A binder to this site on the mannose-6-phosphate isomerase type II C-terminal domain-containing protein had to grip a surface made mostly of loops and rich in acidic side chains. Such groups are well solvated, and burying them is costly unless the binder makes up for the water it displaces.

Target sequence: MNDKDIPLANDKVLYKTLLTEQSYTVSQTTVRAGGETQWHRHTHVRDRFVVVQGVLTVETKTGELIDRMQVYDHYTVEPGVIHHVMNETADDVVYIMIQSGGARDIVLA

Starting nanobody (VHH), 123 residues: QLQLQESGPGLVKPSETLSLTCTVSGGSSSSKYYLWSWIRQPPGKGLEWIGHIFSDRSTNYNPSLENRVTISVDTSKNQFSLKLSSVTAADTAVYYCARRDLESGTPGSKYYRGQGTLVTVSS

The two are predicted to dock like this:
Amino acid sequence: MNDKDIPLANDKVLYKTLLTEQSYTVSQTTVRAGGETQWHRHTHVRDRFVVVQGVLTVETKTGELIDRMQVYDHYTVEPGVIHHVMNETADDVVYIMIQSGGARDIVLA
Amino acid sequence: QLQLQESGPGLVKPSETLSLTCTVSGGSSSSKYYLWSWIRQPPGKGLEWIGHIFSDRSTNYNPSLENRVTISVDTSKNQFSLKLSSVTAADTAVYYCARRDLESGTPGSKYYRGQGTLVTVSS
């Protein structure tokens, strides 16, 4: 069972756990300008991002195809989907992360 | 717009330190938040991120290289530099410097990359 920490690409991403239950966790993440996570996937976990401040850039990868979106409200990454998130603005981005669905892991891609 | 140019020796002996400078010219940027990056591409392989330095001078390095890498900025010379110590043939690559400017309110970034410079590590 892997650590449930976010795989950070730099030190511009700060998080704190708000709630840990047996079947889900809730955390708050602040992504300062230029902050990003590494490309990764979860084997069983669904990531639900709820943006509360700013706009979050999410990229997902299917084969060699990259889908890129700007998230202003919410977005869900299904288990198995390779993704990373970043703040491509000069403003702080804050989102709530709800992780659920199964055993937690991080598989770097 | 900004122009970036890599410079430094094209040939470095094994075990020595690779040292490159990126010189910035050709325009102005008023962005308060930006980062400078070094990236390389070994022959026949994809791009590999080496590290970056933010406008607040914080640095982050590729974990596989962090023991050997230093990125620094000299504002008096309008330059930023890469030093990679203890090189081997595996460090032969085209090295690029890059800059990304961040803006308020709207995602989307101004990205500038130099033309690259080949560094060969050989006896």

Numbering runs sequentially along each chain and follows no antibody scheme. All structures and binding effects here came from computation, and none from measurement. Each variant was made from, and compared with, the best design so far, called the template.

In the starting model, the binder's CDR3 lay along target residues E88 to D91, its CDR2 gathered around target K12, and its CDR1 rested Y33 against target A33 and A90.

## Variant 1: E103Y

Once E103Y was introduced into CDR3, the binder was predicted to hold the target more loosely. The glutamate had made a main-chain hydrogen bond to the backbone of target A90, whereas the tyrosine variant could not be placed reliably. Tyrosine has the same backbone groups, so that bond alone did not explain the loss.

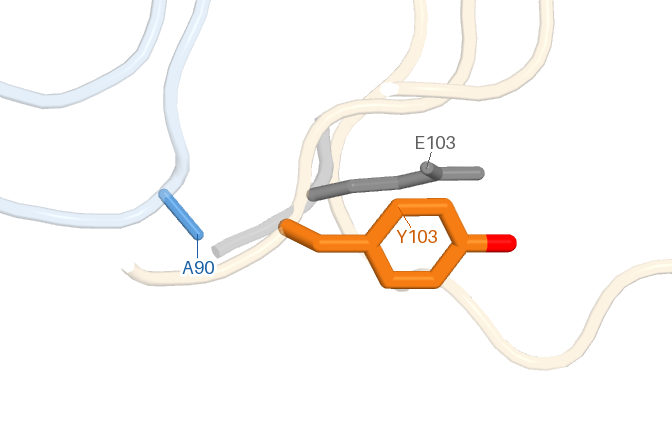
Binder E103Y beside target A90, with the old side chain in gray, the new one in orange and the target in blue. Each close-up shows one of several predicted models, with close polar atoms joined by dashes; the discussion ignores those that don't recur across predictions.

## Variant 2: P107Y

The computed effect of P107Y, also in CDR3, was a reduction in binding. Proline had nestled against target V55, Q70 and T89, and with tyrosine no dependable arrangement emerged. The compact ring probably both fitted this patch and restrained the loop, which a long aromatic side chain would do poorly.

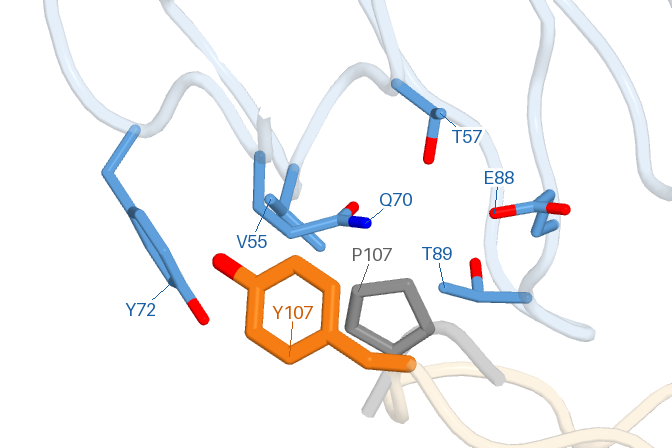
P107Y overlaid on the template's pose, with target residues including V55, Q70 and T89.

## Variant 3: S104E

The complex bearing S104E in CDR3 was predicted to be looser than the template's. Serine had hydrogen-bonded to target D91, and the variant's binding mode was uncertain. Exchanging a hydroxyl for a carboxylate beside an aspartate plausibly turned attraction into repulsion. The starting design remained the template.

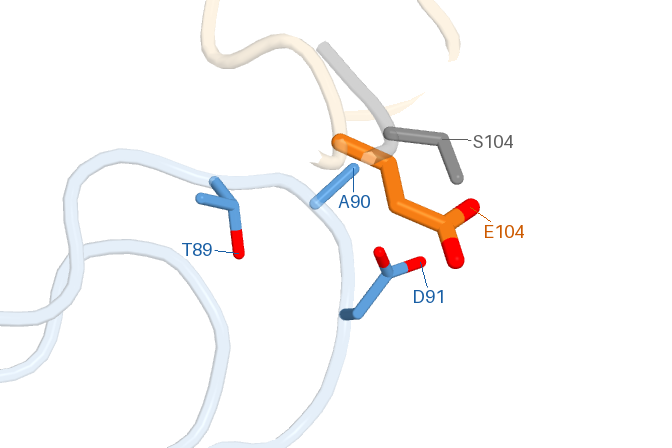
S104E superposed on the template's pose, near target T89, A90 and D91.

## Variant 4: W36L

Versus the template, the CDR1 variant W36L was predicted to be much the stronger binder. Neither tryptophan nor leucine made a lasting contact with the target, but new contacts appeared in the binder's framework: W49 against target W39 and I66, and P63 against target A109. I would infer an indirect effect, in which removing the bulky indole let the domain settle differently on the target. W36L was carried forward.

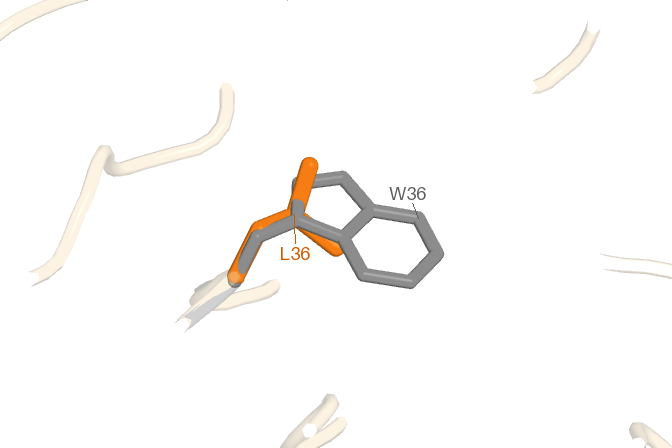
W36L with the previous binder laid onto the new pose, and no target residue near enough to draw.

## Variant 5: L102H

My reading of the prediction was that L102H, in CDR3, weakened binding severely. Leucine had lain against target E88 and T89, while the histidine variant found no well-defined position. Even polar residues offer carbon surfaces, and an aliphatic side chain probably covered these better than a flat, polar imidazole could. Leucine stayed.

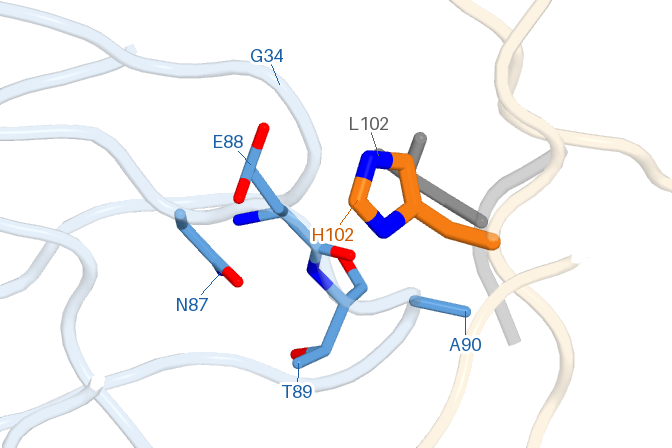
L102H on the template's pose, beside target G34 and N87 to A90.

## Variant 6: Y61F

Set against the template, the CDR2 variant Y61F was modelled as a roughly equivalent binder. Both rings only grazed target W39, so the hydroxyl appeared to contribute little at this margin of the interface. The replacement was not kept.

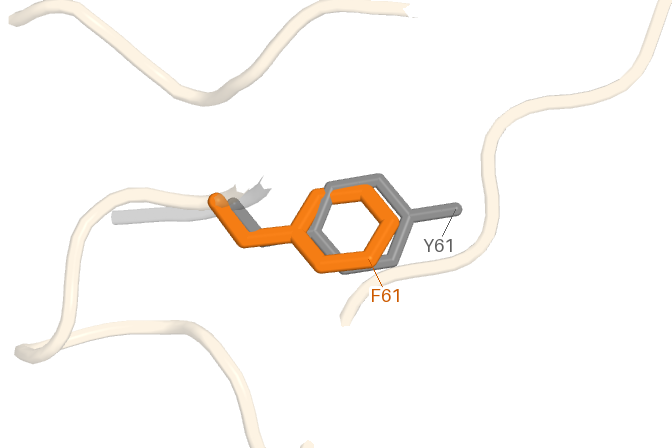
Y61F, with no target residue close enough to be shown.

## Variant 7: K32T/E103G

With K32T in CDR1 and E103G in CDR3, the binder was expected to bind far more loosely. K32 had no persistent target contact, E103 had supplied the backbone bond to target A90, and the variant could not be positioned with confidence. Glycine may have made CDR3 too flexible, but the two replacements were not separated. Neither was retained.

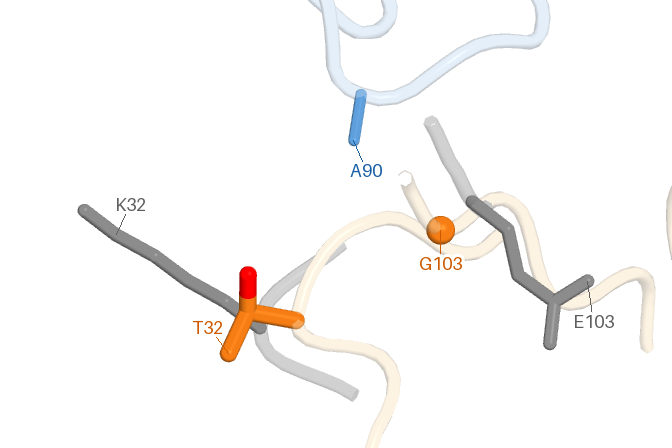
K32T/E103G overlaid on the template's pose, with target A90.

## Variant 8: S58N

Judged against the template, the predicted effect of S58N in CDR2 was a large reduction in binding. Serine had hydrogen-bonded to target K12, and asparagine left the complex poorly defined. An amide can also accept a bond from lysine, so I suspect the difficulty lay in its greater size and different geometry. Serine was kept.

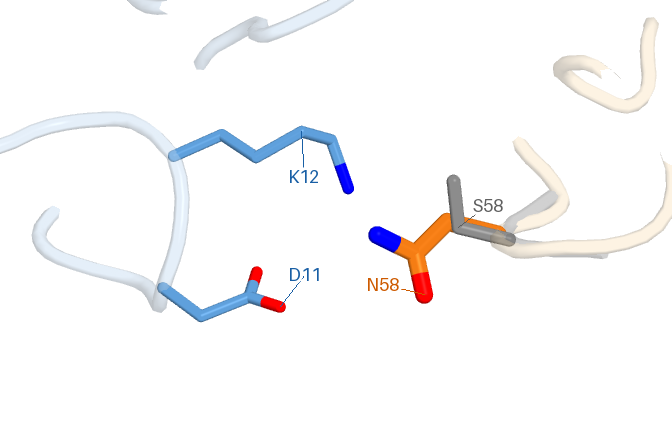
S58N superposed on the template's pose, next to target D11 and K12.

## Variant 9: E103K

The modelled complex bearing E103K was looser than the template's. Lysine preserved the backbone bond to target A90, which pointed to the side chain as the cause. A positive charge might have seemed attractive on this acidic surface, but the contacts did not reveal why glutamate fared better. The template was unchanged.

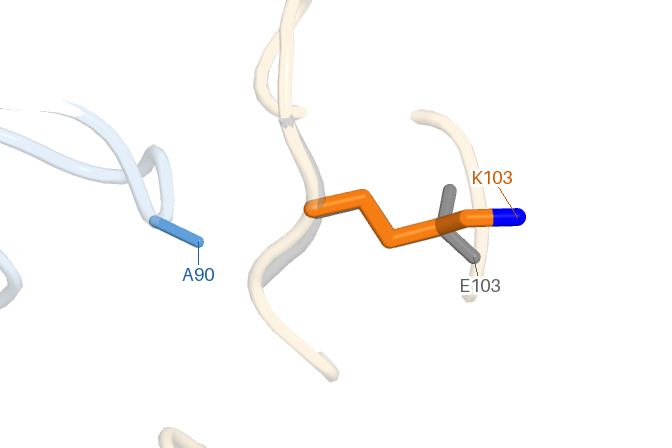
E103K alongside target A90.

## Variant 10: S29I/E103G

Compared with the template, S29I/E103G was predicted to be a far weaker binder. S29, in CDR1, had made no steady contact, E103 had bonded to the backbone of target A90, and no trustworthy placement emerged for the variant. Both pairs containing E103G had now fared very poorly, casting suspicion on the glycine without isolating it. This pair was also dropped.

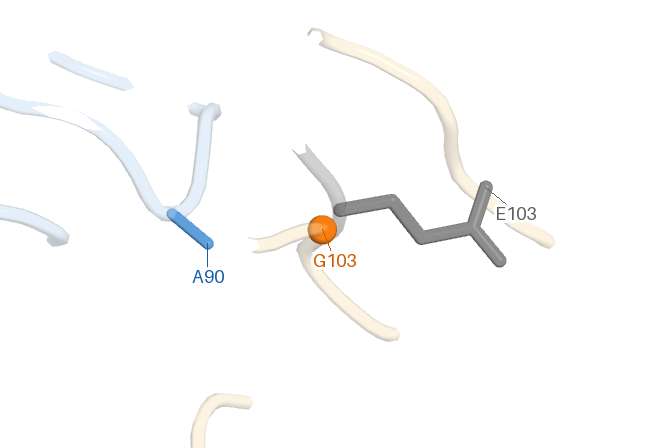
The E103G replacement on the template's pose, near target A90.

## Variant 11: S31P/E103Y

My expectation from the model was that S31P/E103Y weakened binding. Position 31 in CDR1 had no stable contact before or after, and Y103 kept the backbone bond to target A90. Elsewhere, binder W49 lost its packing with target I66, and binder H52 with target M86. Binder E48 also ceased to crowd the like-charged target E64, though any relief apparently did not compensate. The result agreed with E103Y alone, leaving the proline's share unknown, and the pair was set aside.

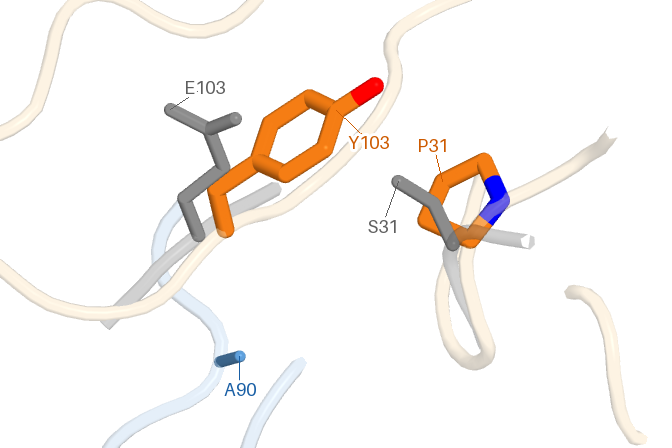
S31P/E103Y, shown with target A90.

## Variant 12: G105L

The CDR3 variant G105L, set against the template, was computed to be a much weaker binder. Glycine had hydrogen-bonded through its backbone to target D91, and the leucine variant had no reliable binding mode. A branched, nonpolar side chain may have been hard to accommodate beside that carboxylate. Glycine remained.

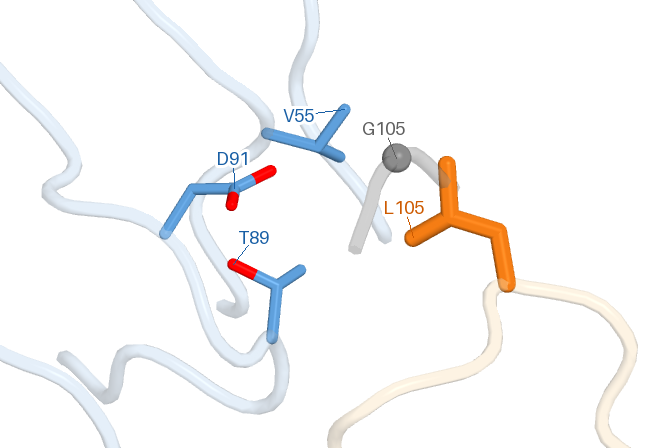
G105L overlaid on the template's pose, among target V55, T89 and D91.

## Variant 13: L35Y

Once L35Y was introduced into CDR1, the binder was predicted to hold the target more tightly. Leucine had only brushed target M86 and E88. Tyrosine packed against both and against target G34, and it also hydrogen-bonded to the G34 backbone. The larger aromatic side chain seemed to fill space that leucine had left open. The template now carried L35Y/W36L.

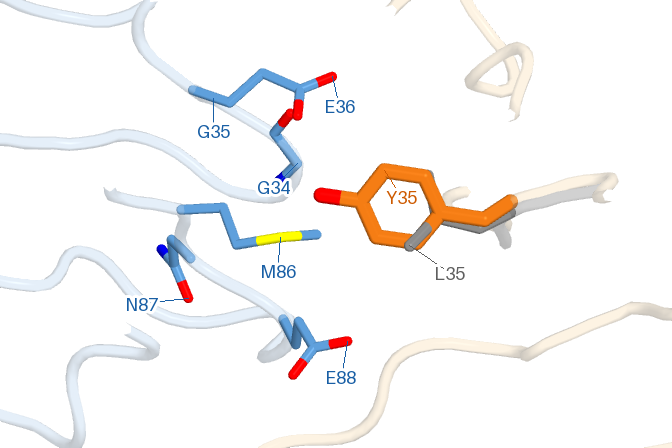
L35Y with target G34 to E36 and M86 to E88.

## Variant 14: G105Q

The computed effect of G105Q on binding was about neutral. Glutamine preserved the backbone bond to target D91, although binder Y35 lost its packing against target E88. Position 105 therefore did not strictly require glycine. A polar side chain with a slender stem may suit it better than leucine, though the two were tried on different templates. G105Q was not carried forward.

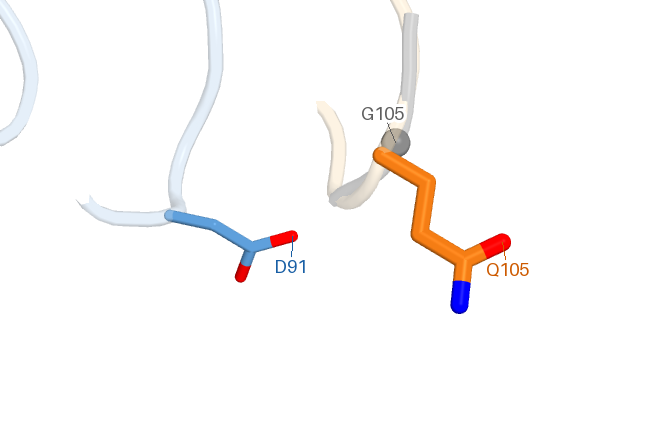
G105Q beside target D91.

## Variant 15: L102Y

The complex bearing L102Y was predicted to be far looser than the template's. Leucine had rested against target E88 and T89, and with tyrosine the binder's position became uncertain. Together with the histidine result, this suggested a close-fitting spot that suited an aliphatic side chain and had little tolerance for rigid rings with polar groups. Leucine was again retained.

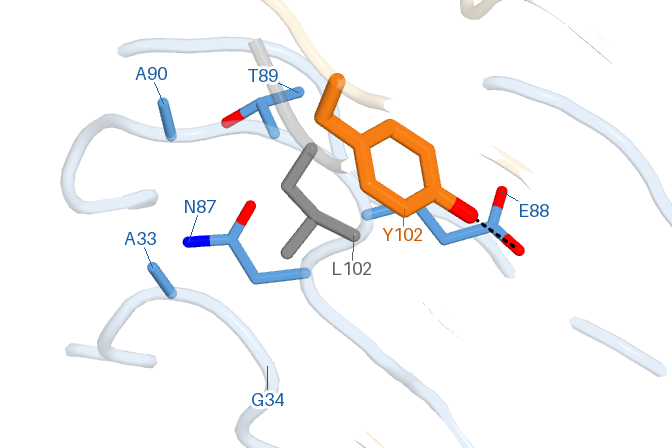
L102Y near target A33, G34 and N87 to A90.

## Variant 16: Y35F/T106I

Versus the template, Y35F/T106I was predicted to be the stronger binder. In CDR1, phenylalanine stayed against target G34 but gave up the tyrosine's hydrogen bond and its packing with target M86 and E88. In CDR3, threonine had leaned on target Y72, whereas isoleucine only skimmed target E88 and T89. Nearby, binder G108 gained a main-chain hydrogen bond to the backbone of target E88. A small adjustment of CDR3 may have outweighed the lost contacts, but neither replacement could be credited alone. Both were kept.

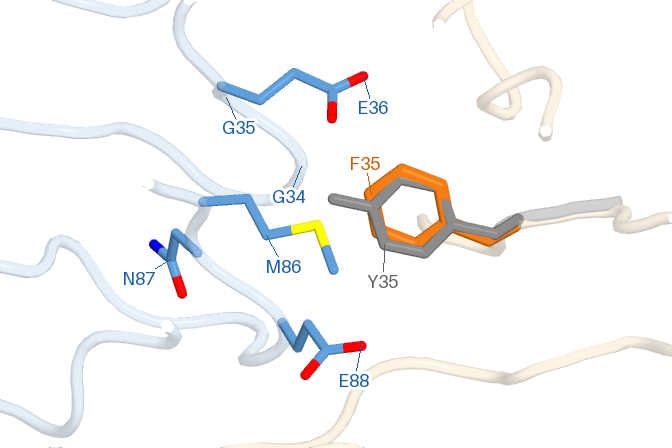
The Y35F replacement with target G34 to E36 and M86 to E88.

## The resulting design

The best design overall carried L35F/W36L/T106I and was predicted to bind far better than the starting nanobody, with a confidently modelled interface.

Final sequence: QLQLQESGPGLVKPSETLSLTCTVSGGSSSSKYYFLSWIRQPPGKGLEWIGHIFSDRSTNYNPSLENRVTISVDTSKNQFSLKLSSVTAADTAVYYCARRDLESGIPGSKYYRGQGTLVTVSS

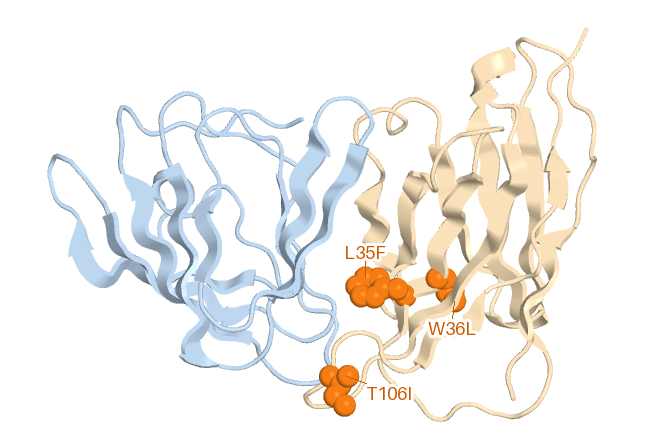
The whole final complex, with the target in pale blue, the binder in pale orange and the side chains that differ from the start as orange spheres.

## What this target wants

The predictions favored a CDR3 that followed the target's E88 to D91 loop through main-chain hydrogen bonds, from binder E103 to target A90, G105 to D91 and G108 to E88. Around these, the binder did best with aliphatic leucine at 102, glutamate at 103, a small hydroxyl at 104 and compact proline at 107. Position 105 accepted glycine or glutamine. In CDR1, the models preferred an aromatic ring at 35 against target G34, with no absolute need for a hydroxyl, and leucine over tryptophan at 36, a large gain from a position without steady contact.

In CDR2, serine was favored over asparagine at 58, although its bond to target K12 was not evident in the final model, and either tyrosine or phenylalanine served at 61. Other binder positions supported the interface but were never varied: D56 and R100 formed salt bridges with target K12 and E88 respectively, H52 and N60 hydrogen-bonded to target E36, and framework W49 and P63 lay against target W39.

The predictions argued against the polar rings tried at binder position 102, tyrosine at 107, a carboxylate at 104 and leucine at 105. They also disfavored every variant that replaced E103, even when its backbone bond survived.